# Side-chain swaps in a minibinder against a NIPSNAP domain protein

The target was a NIPSNAP domain-containing protein from an Acidobacteriota bacterium. Its binding site took in a largely hydrophobic helix toward the N-terminus, plus a helical stretch, loop and strand near the C-terminus.

Target sequence: MTWPASVPRGVSRCLDMGEGSVCNALRHVHYGDVSMMKWKVLAAAGAIFGLVGTGWGISAQQSQSRVFELRMYKTVDGKRAELSNRFRDHTSAMFAEVGMENIGYFNAETGPDTENAFVYILGYPSLEARDEMWRELGQNQEFQRLIVAVEQSDAPLVDTIDARMLVPTNYSVLR

Starting binder, 71 residues in three helices: MSEIEELVETLKKILRFQLKIAKKYAPQLAWMILMHFVDINMNYLLPYLTKEEYRQTKKDFLKIFTEVMDA

In silico complex, binder last:
């Protein structure tokens, strides 16, 4: 029951209403809603090309502190150790090669998706540097093949990735 | 073919087109185009796909990258 399809982003939580209530919530999802979603998805797909071309990022932080990125992976059942080994043996060094700072790598001990949750934190001098470093890493063909060959196969490791940027407070030890 | 299946097939065509353009004119952007495309569209498709359809659709998008960039 760890698959996000039961509580999708931006959609009513039909399952919060119980099994019978799922049916009630679905009665309000009519044909028009699906058609509107198709239009929004097509519009978003078209916009991706423009956004990448304009340089994505927030450029407000050139102060004395780093910025951090929390990356939370939900793995395929039973694949967390293999994913962790990929970071240990390959990916973390590739991050360092482009200037990213490896802050920490963690297996979740408690919480949602526990046995399938792999979490890590990267550090960057700025949001602008983060964008540049990901662009440089994205040009590395070995990095591309490391990810795509496995994830397009019949034995992928990763279901979803949630990532967010963090700006440390002035009282944080990690800054 | 259902409406969601038609949408998925349309998205594959769009991705292939964007990656072909990127390969020709801005190959340094191709990976970022793929990653943003996958992130945005898989989130939009999530409520309409079974777990198996979600994984297959994601796999298909990633295969398109390999097909275009290795061609």
């Amino acid at each position: 029951m760890t698959w996000p399809a039961s509580v999708p982003r931006g959609v009513s939580r039909c399952l919060d209403m119980g099994e019978g209530s799922v049916c009630n919530a679905l009665r309000h999802v009519h044909y028009g809603d699906v058609s509107m979603m198709k239009w929004k998805v097509l519009a978003a797909a078209g916009a991706i090309f423009g956004l990448v071309g304009t340089g994505w990022g927030i450029s407000a932080q050139q102060s004395q502190s780093r910025v951090f990125e929390l990356r939370m992976y939900k793995t395929v059942d039973g694949k967390r150790a293999e994913l962790s080994n990929r970071f240990r043996d390959h990916t973390s060094a590739m991050f360092a090669e482009v200037g990213m700072e490896n802050i920490g790598y963690f297996n979740a001990e408690t919480g949602p998706d526990t046995e399938n949750a792999f979490v890590y934190i990267l550090g960057y001098p700025s949001l602008e540097a983060r964008d540049e470093m990901w662009r440089e890493l994205g040009q590395n063909q070995e990095f591309q093949r490391l990810i795509v060959a496995v994830e397009q196969s019949d034995a992928p490791l990763v279901d979803t990735i949630d990532a967010r940027m963090l700006v440390p407070t002035n009282y944080s030890v990690l800054r | 073919m259902s409406e969601i299946e038609e949408l998925v097939e349309t998205l594959k065509k769009i991705l292939r087109f964007q990656l072909k353009i990127a390969k020709k004119y801005a190959p340094q952007l191709a990976w970022m185009i793929l990653m943003h495309f996958v992130d945005i569209n898989m989130n939009y498709l999530l409520p309409y796909l079974t777990k198996e359809e979600y994984r297959q659709t994601k796999k298909d998008f990633l295969k398109i990258f390999t097909e275009v960039m290795d061609a």

All structures and binding outcomes here were computed, with nothing measured at the bench. Each mutant was compared with the parent sequence, meaning the best design up to that point.

## 1. Met32→Glu/Phe65→Tyr/Thr66→Tyr

The Met32→Glu/Phe65→Tyr/Thr66→Tyr mutant was predicted to bind worse and was dropped. In the parent sequence, Met32 on helix 2 lay against target Val52. On helix 3, Phe65 touched target Gln144 and Thr66 hydrogen-bonded to target Gln152. The mutant could not be placed reliably, so its contacts were unknown. A charge beside a valine may have been costly, but the three swaps could not be separated.

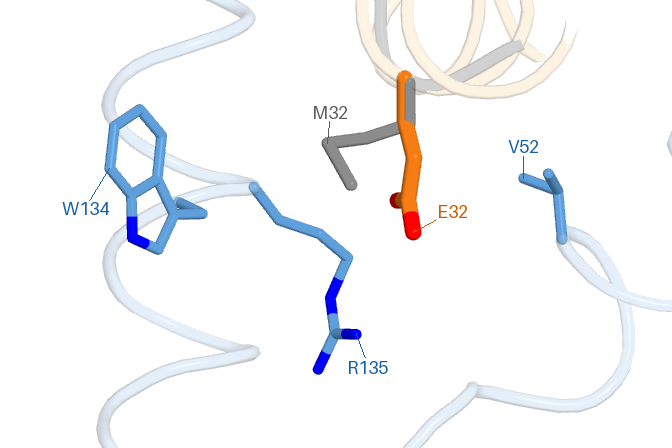
Met32→Glu overlaid on the parent pose, with the old side chain gray, the new one orange, and target Val52, Trp134 and Arg135 blue. These views use one predicted model apiece and draw its polar contacts as dashes; a bond that most other predictions lack is treated as absent in the text.

## 2. Thr66→Glu

Thr66→Glu alone was predicted to bind worse, so threonine stayed. The swap removed the side chain that hydrogen-bonded to target Gln152, and no dependable model of the complex emerged. A longer, negatively charged residue may have suited this spot poorly, since the target already carried Glu151 and Asp154 along the same stretch.

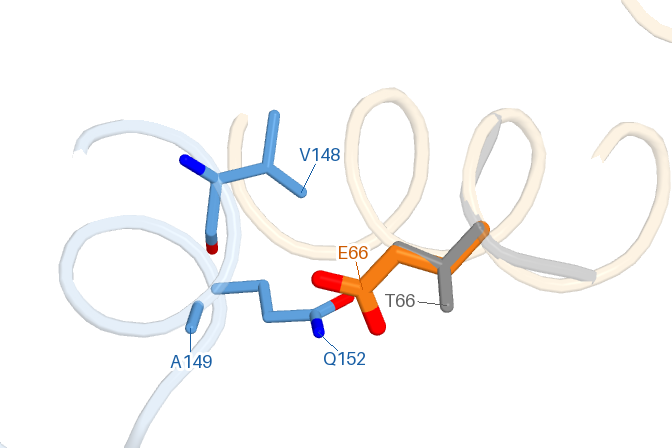
Thr66→Glu overlaid on the parent pose, with target Val148, Ala149 and Gln152.

## 3. Leu46→Val/Arg55→Lys/Leu62→Ala

With Leu46→Val/Arg55→Lys/Leu62→Ala, predicted binding was worse, and the parent sequence stood. Binder Leu46 had rested on target Pro8, Arg55 had touched target Val76 and formed a salt bridge with Asp159, and Leu62 had covered target Glu151 and Gln152. Every replacement was shorter, so lost reach was a plausible cause, although the mutant's placement was too uncertain to confirm it.

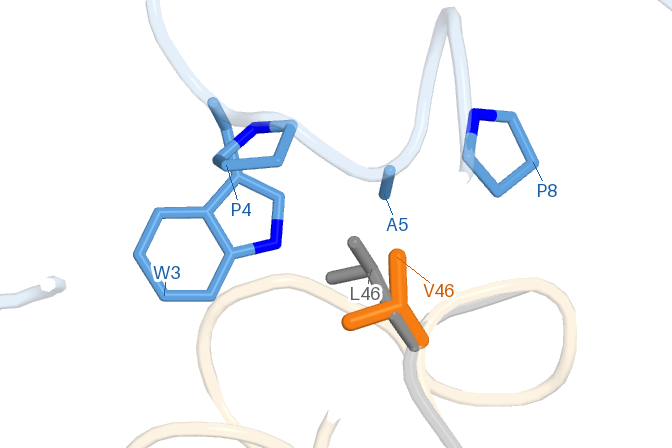
Leu46→Val overlaid on the parent pose, with target Trp3, Pro4, Ala5 and Pro8.

## 4. Ile40→Val/Tyr44→Leu/Leu46→Lys

Ile40→Val/Tyr44→Leu/Leu46→Lys, all on helix 2, was predicted to bind about as well as the parent sequence and was not kept. Ile40 had contacted target Ile48, and Tyr44 target Met37 and Val41, but neither replacement found a consistent partner. Position 46 went from lying on target Pro8 to grazing Thr160, while binder Ile33 and His36 lost target Val52. The contacts did not explain why these losses cost so little.

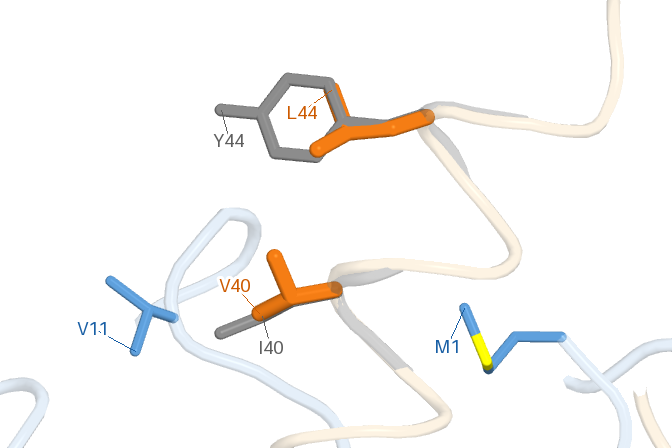
Tyr44→Leu and Ile40→Val, with the old binder overlaid on the new pose and target Met1 and Val11 drawn.

## 5. Leu62→Tyr

The Leu62→Tyr mutant was predicted to bind far better and became the parent sequence. From helix 3, leucine had reached target Glu151 and Gln152. Tyrosine kept both and added Ile147 and Val148, probably because its broad ring could cover hydrophobic side chains while its hydroxyl tolerated polar neighbours.

Other contacts rearranged too. Binder Phe65 moved from target Gln144 to Val148. Binder Ile33 and His36 picked up target Ile48 as Ile40 released it, and His36 left target Val52.

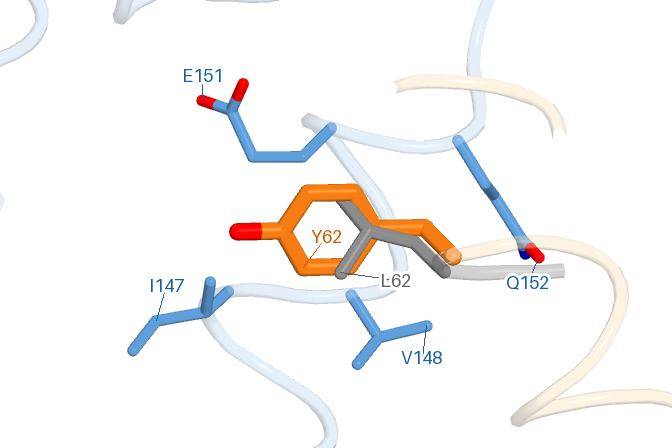
Leu62→Tyr with target Ile147, Val148, Glu151 and Gln152.

## 6. Lys59→Ser

Predicted binding became far worse with Lys59→Ser, so lysine was retained. On helix 3, it had run alongside target Gln152 and Ser153 and formed a salt bridge with Asp154. Serine managed only a hydrogen bond to the Gln152 backbone. The binder also moved, and its Ile33 lost target Ile48. This suggested that the acidic loop favored a long, positive side chain, for which a short hydrogen-bonding one was a poor substitute.

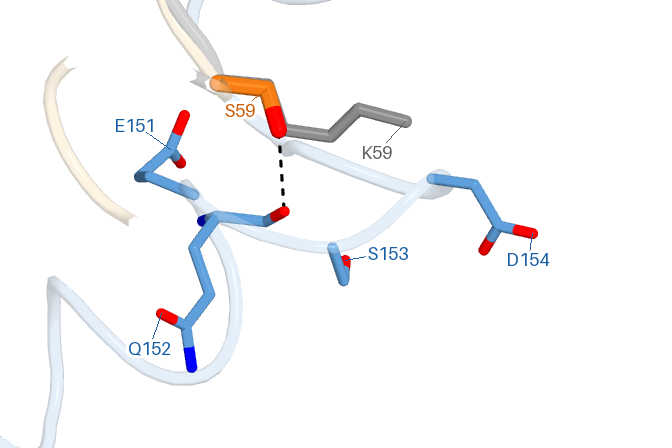
Lys59→Ser with target Glu151, Gln152, Ser153 and Asp154.

## 7. His36→Met

His36→Met left predicted binding essentially unchanged and was not carried forward. Both side chains leaned on target Ile48 from helix 2. Making the residue more hydrophobic apparently added little when it reached no new partner.

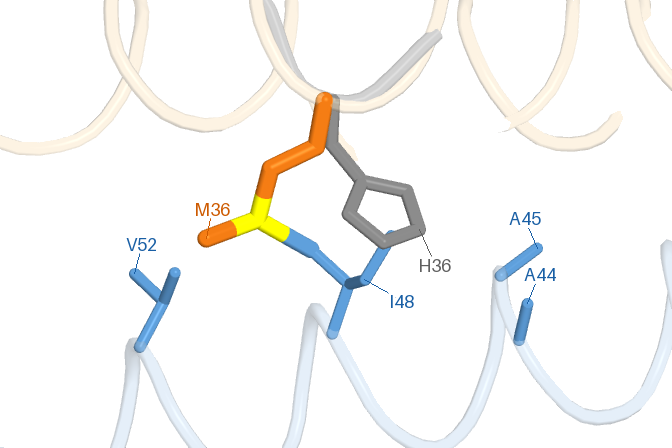
His36→Met with target Ala44, Ala45, Ile48 and Val52.

## 8. Leu29→Arg/Glu53→Tyr/Thr66→Ser

Leu29→Arg/Glu53→Tyr/Thr66→Ser was predicted to bind better, and all three swaps entered the parent sequence. Leu29 on helix 2 had sat against target Val52, whereas arginine only brushed Leu51 and Val52. On helix 3, position 53 had no lasting partner before or after, and Ser66 traded the hydrogen bond to target Gln152 for glancing contact with Val148 and Gln152.

The binder settled differently, bringing its Ile40 against target Val41, Ala44 and Ala45. Meanwhile Ile33 lost target Ile48, and Lys58 lost its hydrogen bond to the backbone of target Asp159. The new seating may have supplied the gain, but this mutant could not assign it to one swap.

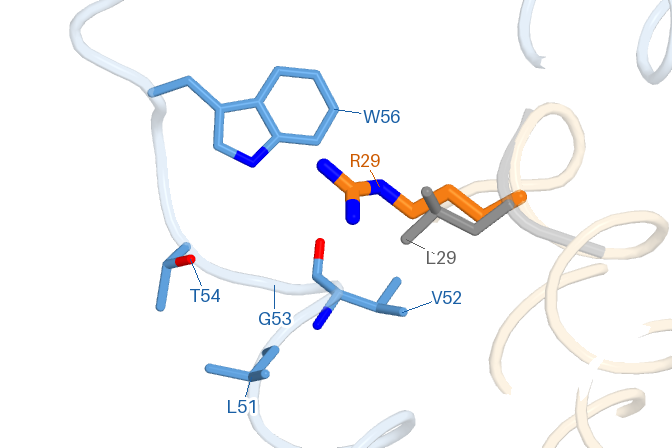
Leu29→Arg with target Leu51, Val52, Gly53, Thr54 and Trp56.

## 9. Glu3→Asp/Gln28→Thr/Lys51→Arg

The combination Glu3→Asp/Gln28→Thr/Lys51→Arg was predicted to bind far worse and was discarded. Glu3 on helix 1 had touched target Val34, and Gln28 on helix 2 had touched target Gln139, while Lys51 on helix 3 had no regular partner. No trustworthy arrangement was found for the mutant. Shortening the two contacting residues might have been responsible; in any case, preserving every charge was not enough.

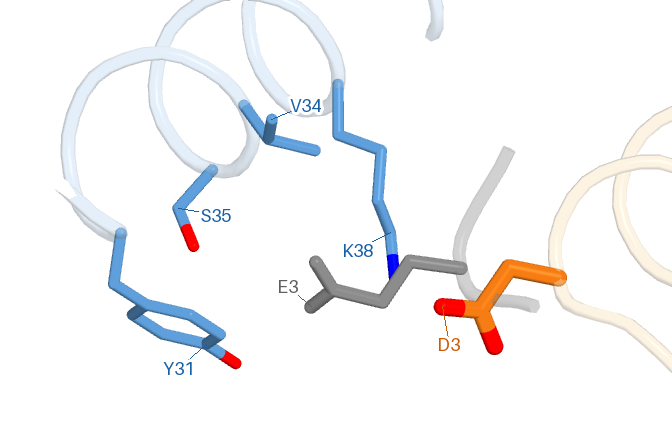
Glu3→Asp overlaid on the parent pose, with target Tyr31, Val34, Ser35 and Lys38.

## 10. Met42→Gln

With Met42→Gln, the design was predicted to bind better, and it became the parent sequence. Methionine on helix 2 had lain against Thr160 and Ile161 of the target strand. Glutamine kept Thr160, added target Trp3 and hydrogen-bonded to the Ile161 backbone. An amide can pair with exposed backbone groups far more readily than a thioether of similar length, which probably explained the gain.

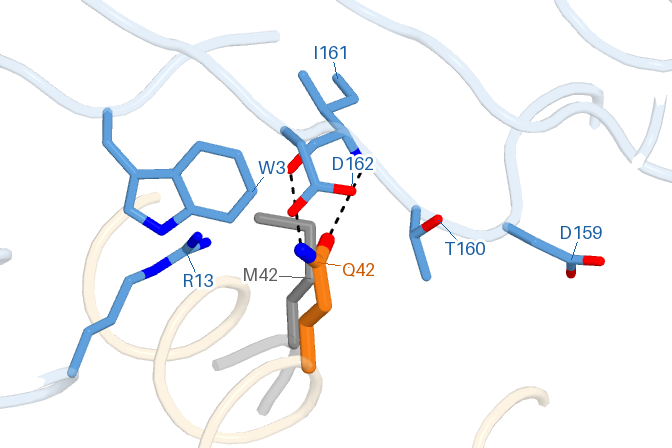
Met42→Gln with target Trp3, Arg13 and Asp159 through Asp162.

## 11. Met35→Gln

Met35→Gln made no appreciable difference to predicted binding, so methionine remained. Neither residue engaged the target consistently from this helix 2 position. The substitution that helped at position 42 seemingly had nothing to pair with here.

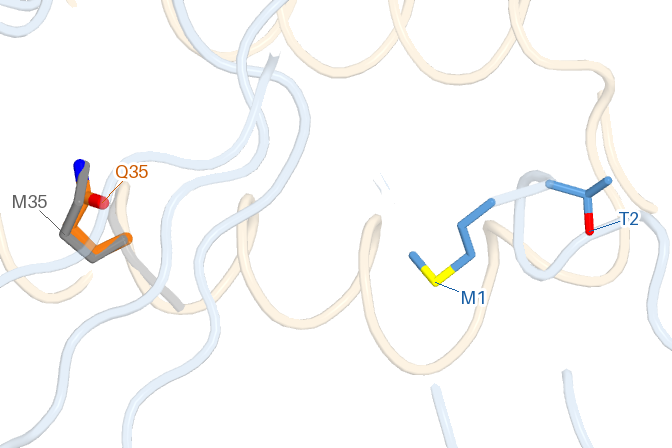
Met35→Gln with target Met1 and Thr2.

## 12. Tyr62→His

Tyr62→His was predicted to bind far worse and was rejected. Tyrosine had spanned target Ile147, Val148, Glu151 and Gln152, and with histidine the binder's position became uncertain. Although aromatic, histidine is smaller and more polar, so it probably covered the hydrophobic part of this patch poorly.

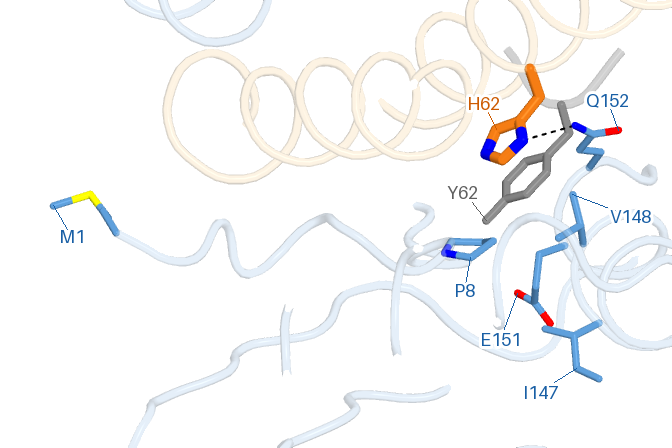
Tyr62→His with target residues including Ile147, Val148, Glu151 and Gln152.

## 13. Arg29→Leu

The reversion Arg29→Leu was predicted to bind worse, so arginine stayed. Both residues contacted target Val52, but with leucine, binder Ile21 lost target Phe49. This isolated one swap from mutant 8 and supported a contribution from Arg29. The local contact did not explain the preference, which may have come from how the neighbouring helix 1 was seated.

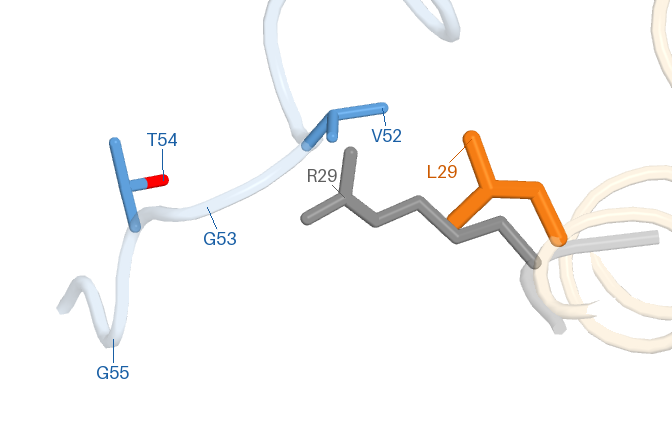
Arg29→Leu with target Val52, Gly53, Thr54 and Gly55.

## 14. Asp39→Glu

The Asp39→Glu mutant was predicted to bind much like the parent sequence and was set aside. Neither acid held a persistent target contact from helix 2, so an extra methylene presumably changed little at the interface.

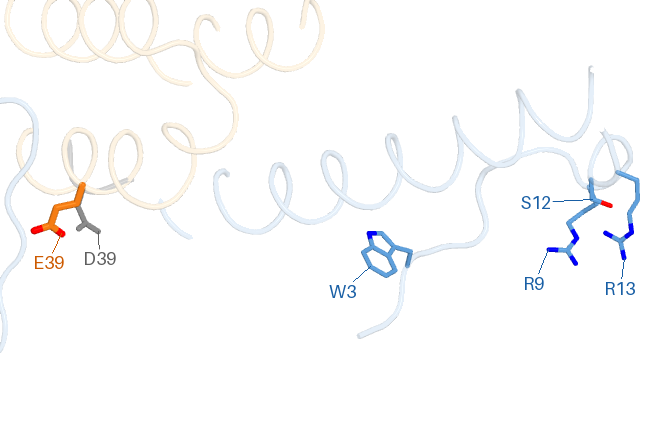
Asp39→Glu with target Trp3, Arg9, Ser12 and Arg13.

## 15. Tyr62→Glu

After Tyr62→Glu, predicted binding was far worse, and tyrosine was kept. The mutant gave no reliable bound model. Glutamate removed the ring that had covered target Ile147 and Val148 and would have put a negative charge near Glu151, so both lost packing and repulsion were plausible causes.

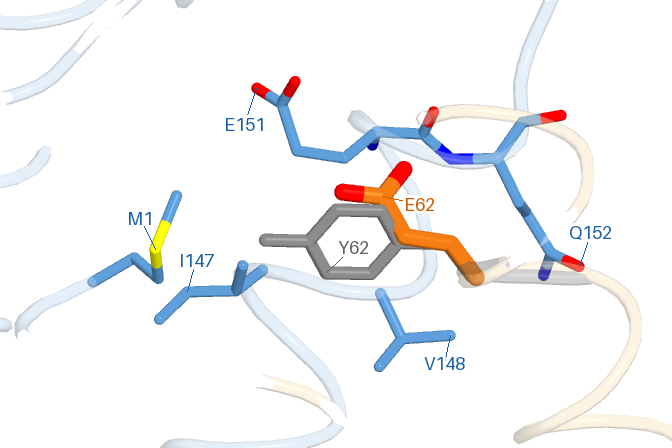
Tyr62→Glu overlaid on the parent pose, with target Ile147, Val148, Glu151 and Gln152.

## What the target wanted from a binder

Mutant 10 was the best design overall. It carried Leu29→Arg/Met42→Gln/Glu53→Tyr/Leu62→Tyr/Thr66→Ser and was predicted to bind far better than the start.

Final sequence: MSEIEELVETLKKILRFQLKIAKKYAPQRAWMILMHFVDINQNYLLPYLTKEYYRQTKKDFYKIFSEVMDA

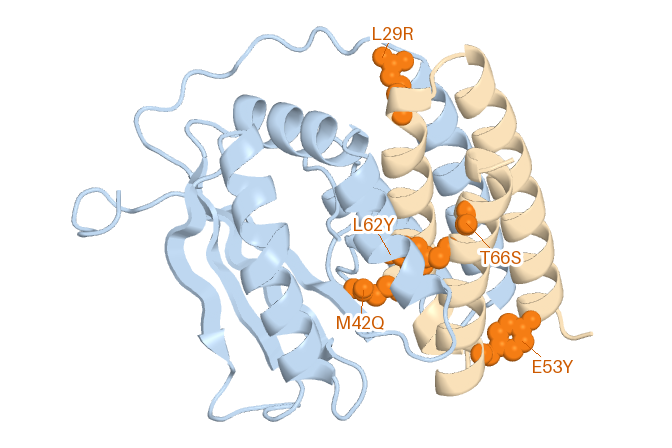
The whole final complex, with the target pale blue, the binder pale orange and side chains differing from the start as orange spheres.

The predictions most strongly favored two residues on binder helix 3: a large aromatic tyrosine at 62, spanning target Ile147, Val148, Glu151 and Gln152, and a long, positive lysine at 59, facing target Asp154. Binder Arg55 and Lys58 added modelled salt bridges to target Asp159 and Glu151, respectively. On helix 2, they favored glutamine at 42, bonded to the target strand's backbone, and arginine over leucine at 29. Tyr53 and Ser66 were never tested alone.

Mostly hydrophobic contacts completed the modelled interface. Binder Leu7, Leu11, Ile21, Phe37, Ile40 and Tyr44 lined the target helix from Met37 to Phe49, and binder Trp31 lay against target Phe143, Ile147 and Val148, though their individual contributions were not established.

The predictions argued against histidine or glutamate at binder position 62, serine at 59 and glutamate at 66, and against assuming that several conservative swaps together would be harmless. They showed no benefit from the swaps tried at 35, 36 and 39, none of which reached a new target partner.